# Reading an Interface: A Three-Helix Minibinder on a DUF222 Domain

Target, a DUF222 domain-containing protein from Streptosporangiales: MTYAELHALVEAADQNARRVVAQAALLLDLRGRQLSALRNTYPAWDIGHQGDPSGVLWWIAELRQPVTPELVAAGVSRMIRREDAIALAATLAWQTALLHTVRPVL

Starting design, a 73-residue minibinder: SEEELAKAAKFYFDQDMILLKILVKYYKEHNNDEGALKLIKKLKSIMLKLAFYYQVLSGDNVFQEMVDQINAV

Folding the sequences together gives this model.
Amino acid sequence: MTYAELHALVEAADQNARRVVAQAALLLDLRGRQLSALRNTYPAWDIGHQGDPSGVLWWIAELRQPVTPELVAAGVSRMIRREDAIALAATLAWQTALLHTVRPVL
Amino acid sequence: SEEELAKAAKFYFDQDMILLKILVKYYKEHNNDEGALKLIKKLKSIMLKLAFYYQVLSGDNVFQEMVDQINAV
């Protein structure tokens, strides 16, 4: 396949995903469902919402265990804040992988 | 319905997995083409979104498993 054909297929994939997201946005209590999904998937993190004075609702995750110097050096964050649930989910997947690689067996 | 939308999310995720494998092959065959790498990153982001919405809509706790499948390619 040519690059141009591959680019077109990725654009079609993007449009299909956008349709799923748009249809899901019409569902009742999507925010609560997203919160439950994150909490079920990432129990090592304390996940919730935080509003700021500008009216932006933040999705936040705090690591339930102490952030040791070893974890900091590996790039683990004590607190993650994102503007939407998908952005938080992407970060949590990456951060949790780091936790598993640097957690002491001892 | 939520069930139908969940099935659509999974269907598109499975189609995108096939496309991802084709893209990764293209990337390697074209001397690690920088344009192909950008498409791979974009498609992985799209697939992560579909996986998350599949778990949200279906209630199946499979998001991390689906993410691991993406990253195994």

The target site is built mostly from helices. One stretch runs from Y3 to D14, a second from N16 to L27, a third from L30 to T41, and a fourth from A85 to T96. Much of this surface is greasy (L6, L9, V10, V20, L27, A89, A90), with charged residues among it: E11 and D14 are negative, R18 and R33 positive.

In the starting model, binder helices 1 and 2 do most of the work. Binder L39 sits among target Y3, L6, H7 and V10, while binder L5 rests on V20, Q23 and A24. Binder E2 forms a salt bridge with R33, and binder K42 forms one with E11. Helix 3 adds F63 and Q64, near target Y42.

Every structure and outcome here is a computed prediction; no experiment has checked any of them. Each mutant is compared with the running best, which at first is the starting design.

## 1. Q15R

Q: Binder Q15 lies in helix 1. What happens when this neutral polar residue becomes a positively charged arginine?

A: The predicted effect is neutral, and the running best stays as it is. Neither Q15 nor R15 holds a steady contact with the target. The likely reason is simply distance: a new charge has little to act on here.

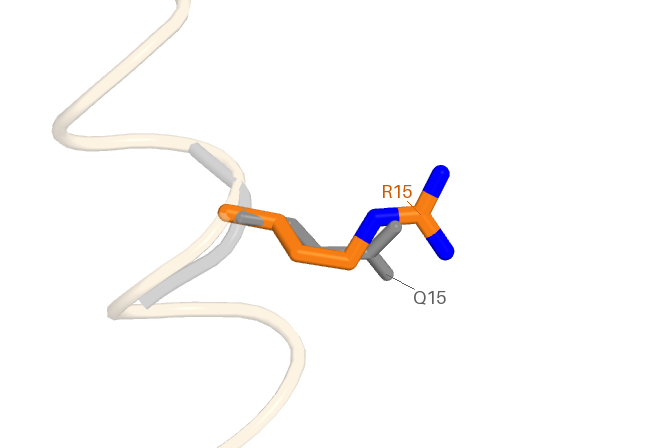
Close-up of Q15R, with the old side chain in gray and the new one in orange; target residues are blue in these views, but none is close enough to be drawn. Here and below, any dashes link polar atoms that lie close in one sampled model; a bond that most other predictions lack is treated as absent in the text.

## 2. L5F and I46L

Q: This mutant changes two greasy contact residues, L5 in helix 1 and I46 in helix 2. How does it compare?

A: It is about as likely to bind, by the model, so the running best is kept. F5 holds on to target Q23 but loses V20 and A24. L46 keeps A13 and D14 and adds A17. Losses at one position may offset gains at the other, though the pair cannot be separated.

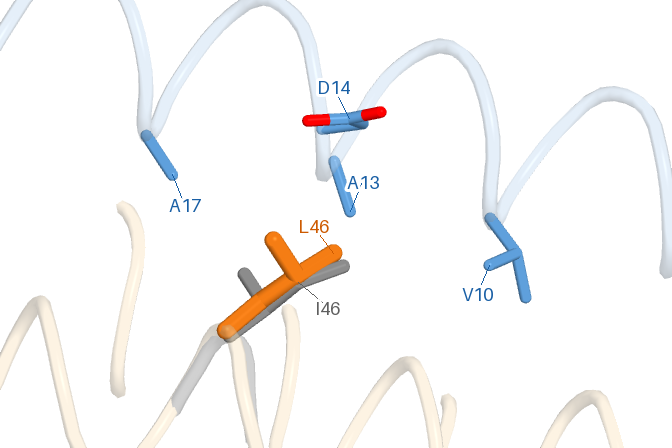
Close-up of I46L with target V10, A13, D14 and A17.

## 3. A9S and Y26F

Q: Both mutations are in helix 1. A9S adds a hydroxyl, and Y26F removes one. What is the combined effect?

A: No real change in predicted binding, and neither mutation is carried forward. S9 grazes target V20 just as A9 does, and F26 still packs against Y3 and L6. Y26 makes no hydrogen bond to the target in the model, which may be why losing its hydroxyl costs little.

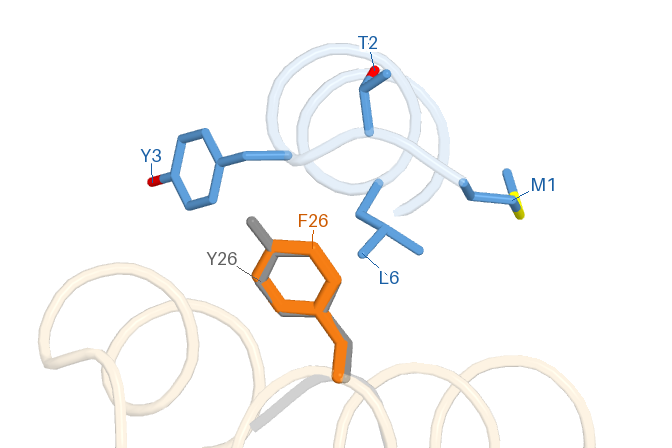
Close-up of Y26F with target M1, T2, Y3 and L6.

## 4. L19F and L39F

Q: Two leucines, one in each of the main binding helices, become larger, aromatic phenylalanines. Does the mutant hold up?

A: The model gives a predicted loss, and the running best stands. F19 keeps target L9 but gives up V10. F39 still touches Y3, L6, H7 and V10, yet nearby binder Y26 loses its contact with Y3. The bulkier rings may fit this surface less well, but the blame can't be assigned to either one alone.

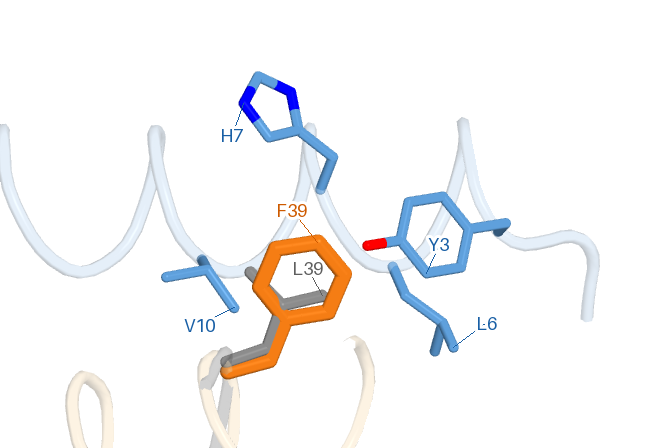
Close-up of L39F with target Y3, L6, H7 and V10.

## 5. Y53S

Q: Binder Y53, in helix 2, packs on target V21, A24 and I86 and hydrogen-bonds to Q34. What if it shrinks to serine?

A: Predicted binding is stronger, and this mutant becomes the running best. That is surprising from the contacts at the position itself: S53 only grazes V20, V21 and I86, and the hydrogen bond is gone. Binder Q55 also loses its contacts with A37. Elsewhere, though, L5 reaches L27, K49 reaches A17 and F52 reaches A37. One inference is that a smaller side chain lets its neighbors settle better.

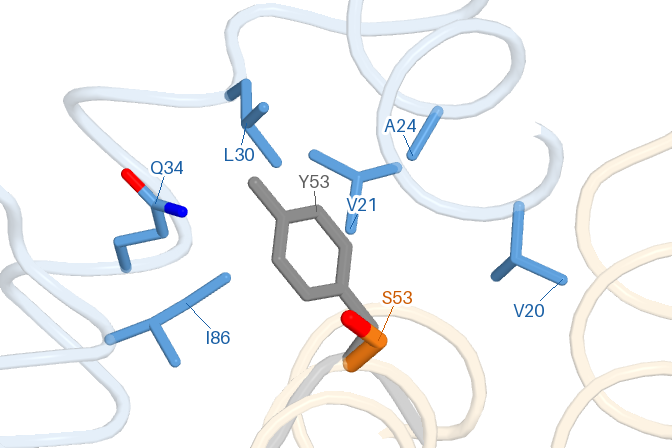
Close-up of Y53S with target V20, V21, A24, L30, Q34 and I86.

## 6. A36M

Q: A36, near the start of binder helix 2, only brushes target Y3. What does a longer, greasy methionine do there?

A: This mutant is less likely to bind, by the model, and the running best is unchanged. M36 does gain contacts with Y3 and L6, and binder N61 picks up a hydrogen bond to T41. But binder Y26 loses Y3, and K49 loses A17. Perhaps the added bulk competes with residues already in place.

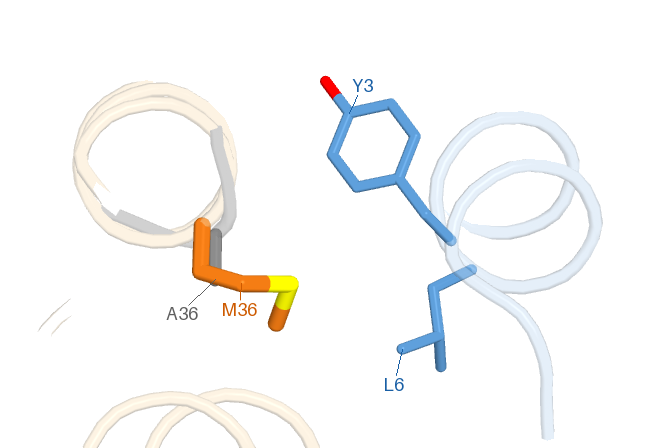
Close-up of A36M with target Y3 and L6.

## 7. E2Y

Q: At the start of helix 1, binder E2 packs on target L28 and pairs its negative charge with R33. How does an uncharged, aromatic tyrosine fare?

A: A predicted loss, so E2 stays. Y2 packs on L27 and R33 and hydrogen-bonds to the backbone of L28, but the salt bridge disappears. Binder K49 also loses A17 and V21, and V67 loses A93. A negative charge probably suits positive R33 better than a neutral ring does.

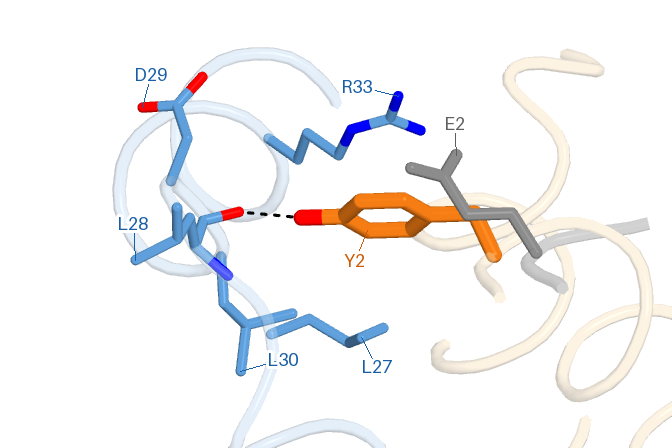
Close-up of E2Y with target L27, L28, D29, L30 and R33.

## 8. L43T and S45K

Q: Both mutations fall in helix 2. One swaps a greasy residue for a polar one, and the other adds a positive charge. Where does this leave the mutant?

A: It is more likely to bind, by the model, and both mutations join the running best. The contacts say little about why. T43 grazes target V10 where L43 grazed A13, and residue 45 has no steady contact before or after. Neighboring binder K42 now packs on D14. The gain belongs to the pair, with no way to divide it.

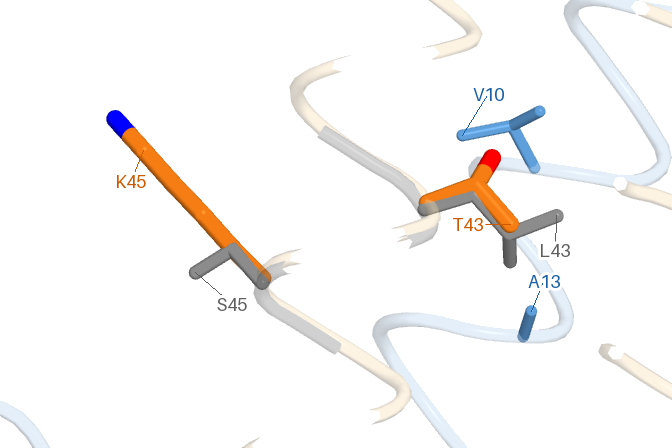
Close-up of L43T and S45K with target V10 and A13.

## 9. E34P

Q: Binder E34 sits at the start of helix 2. Does replacing it with rigid, uncharged proline matter?

A: Hardly, according to the prediction: the mutant is level with the running best, which is kept. Neither side chain has a steady target contact, so the position probably has little direct say in binding.

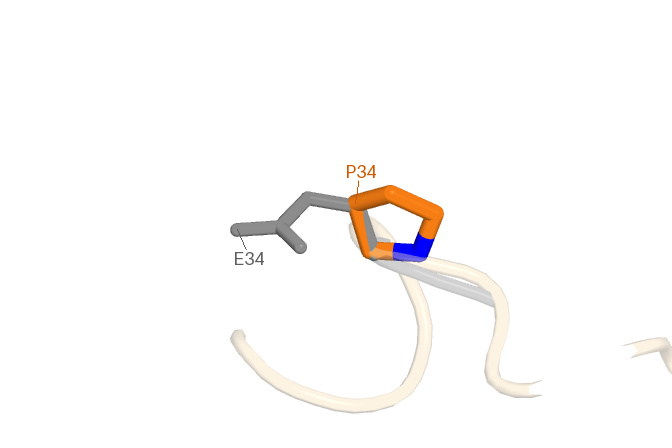
Close-up of E34P, with no target residue close enough to be drawn.

## 10. I46N

Q: Binder I46, in helix 2, packs on target A13 and D14. What follows when this greasy residue becomes polar asparagine?

A: The predicted effect is negative, and I46 is retained. N46 keeps D14 and gains A17 but loses A13. The number of neighbors is similar, so the change in character is the likelier cause: a polar side chain seems a poorer partner for the alanines here. Leucine, tried earlier alongside L5F, came with no such loss.

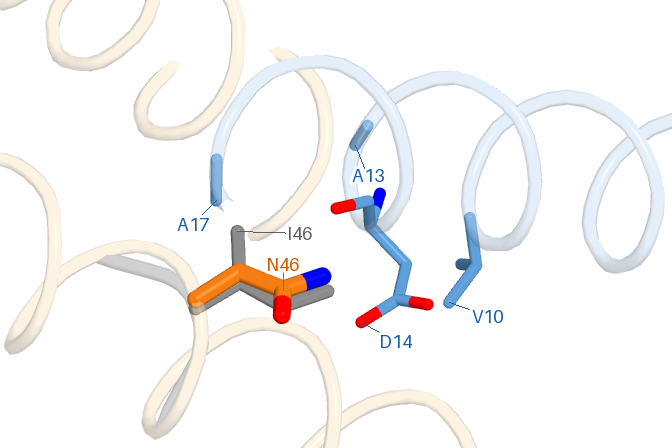
Close-up of I46N with target V10, A13, D14 and A17.

## 11. L48I

Q: Binder L48, in helix 2, lightly touches target I86 and A90. Can isoleucine, equally greasy but differently shaped, do the same job?

A: The model shows a predicted gain, and I48 enters the running best. I48 packs more firmly on A90 while letting go of I86, and binder N61 gains a hydrogen bond to T41. The shape of isoleucine may suit small A90 better, though such modest shifts leave the cause uncertain.

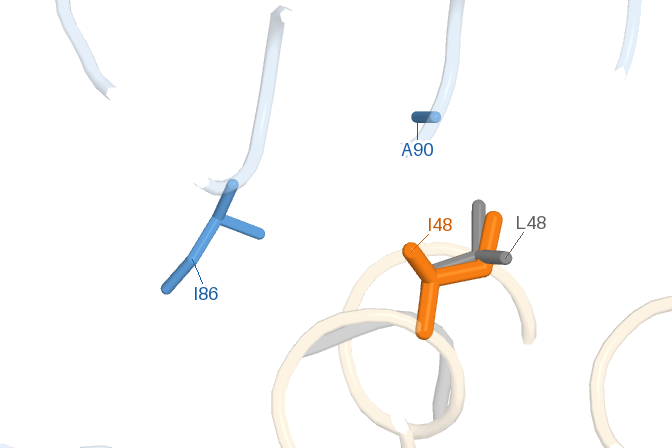
Close-up of L48I with target I86 and A90.

## 12. I48F

Q: The same helix 2 position now takes a large aromatic ring. What does phenylalanine do?

A: Predicted binding is weaker, and I48 remains. F48 still packs on target A90, so the contact survives while the prediction drops. Size is the plausible culprit, since the ring may be too bulky for this spot.

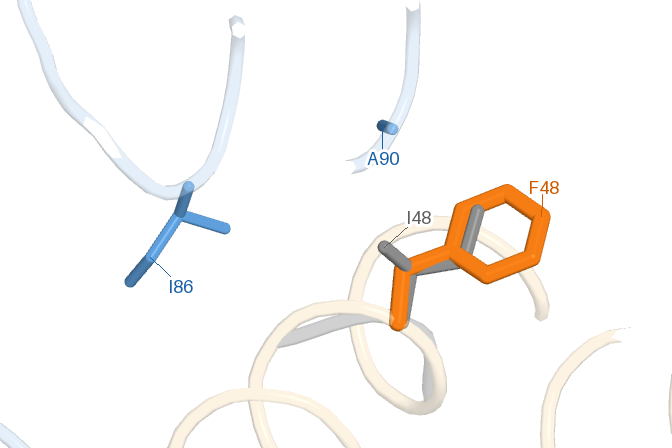
Close-up of I48F with target I86 and A90.

## 13. F11E

Q: Binder F11 is a greasy aromatic in helix 1. What if it becomes negatively charged glutamate?

A: The model sees no meaningful difference, and the running best carries on unaltered. Neither F11 nor E11 of the binder has a steady contact with the target, which probably explains why even so drastic a swap passes quietly.

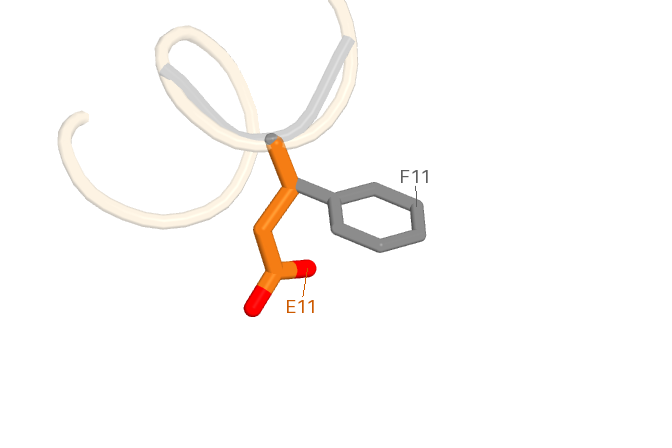
Close-up of F11E, with no target residue close enough to be drawn.

## 14. I22K

Q: Binder I22, in helix 1, skims target M1 and L6. How does a long, positively charged lysine compare?

A: Predicted binding holds steady, and I22 is kept. K22 packs on M1 but no longer touches L6. Lysine's long carbon chain can still lie against a greasy residue, which may be why the trade comes out even.

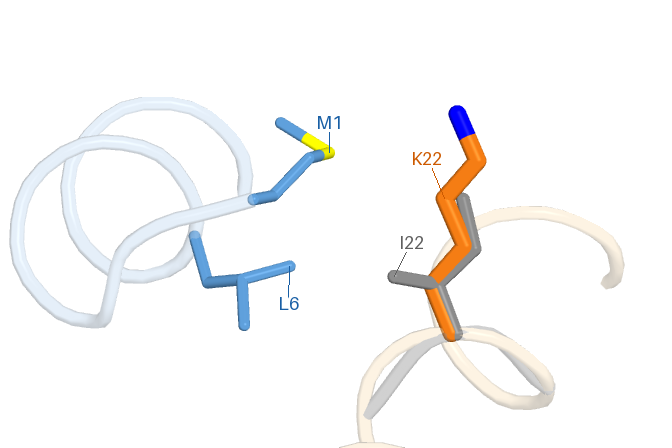
Close-up of I22K with target M1 and L6.

## 15. L57M

Q: Near the end of helix 2, binder L57 lightly touches target V20, A24, L28 and R33. Will methionine, also greasy but more flexible, serve as well?

A: Not by the model, which gives a predicted loss; L57 stays. M57 grazes the same four residues, so its own contacts don't explain the result. The visible change is nearby, where binder L5 and L50 both lose V20.

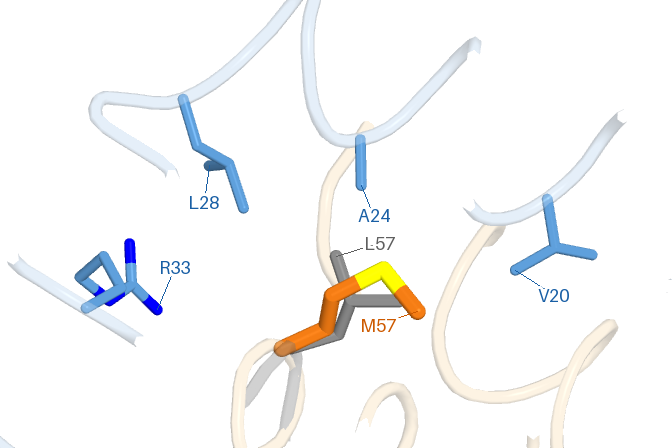
Close-up of L57M with target V20, A24, L28 and R33.

## 16. L39Q

Q: Binder L39, in helix 2, packs on target Y3, L6, H7 and V10. What happens when it becomes polar glutamine?

A: A large predicted loss, and the running best keeps L39. Q39 gains a hydrogen bond to Y3 and still packs on Y3 and V10, but L6 and H7 are lost. Binder K42 also loses its salt bridge with D14, and L5 loses L27. A polar side chain likely pays a price in this greasy pocket that one hydrogen bond doesn't repay.

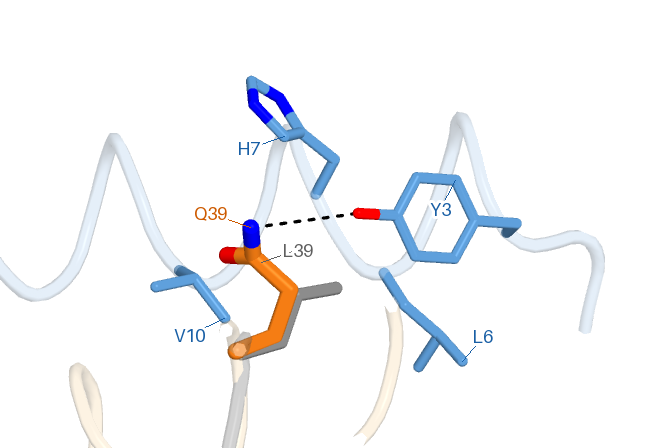
Close-up of L39Q with target Y3, L6, H7 and V10.

## The overall best

The best design carries Y53S, L43T, S45K and L48I, and its predicted gain over the starting design is large.

Final design: SEEELAKAAKFYFDQDMILLKILVKYYKEHNNDEGALKLIKKTKKIMIKLAFSYQVLSGDNVFQEMVDQINAV

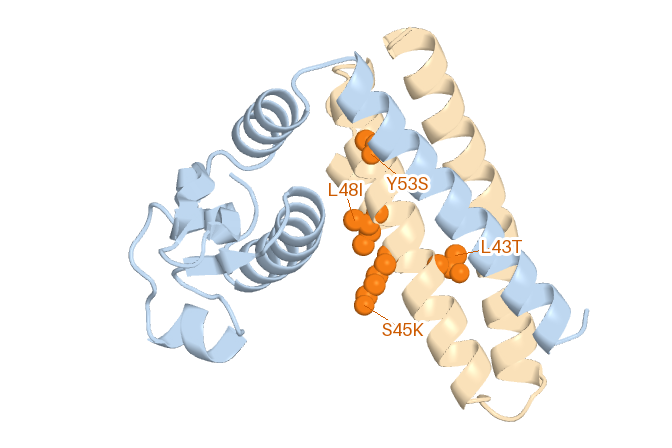
The whole final complex, with the target in pale blue, the binder in pale orange, and the side chains that differ from the start as orange spheres.

## What this target wants from a binder

The predictions favor a greasy core with charges placed around it. Binder position 39 matters most among those tried: leucine suits target Y3, L6, H7 and V10, glutamine is much worse, and phenylalanine is doubtful because it was tried only with L19F. Position 46 wants a greasy side chain beside A13 and D14, with isoleucine favored over asparagine. Position 48 prefers isoleucine to leucine or phenylalanine against A90.

Size needs restraint. The model favors serine over tyrosine at 53, alanine over methionine at 36, and leucine over methionine at 57, even where the larger or more flexible residue makes as many contacts or more.

Charge should answer charge. Glutamate at position 2 faces R33 and is favored over tyrosine. Lysine at 42 faces E11 and D14, a sensible match, although no mutation tests it directly. Threonine at 43 and lysine at 45 are favored as a pair.

Positions 11, 15 and 34 lack steady target contacts and tolerate the changes tried, so they offer room for other design needs. What to avoid is polarity in the greasy core, bulk where space looks tight, and trust in contact counts alone: several mutants gain contacts and are still predicted to bind less well.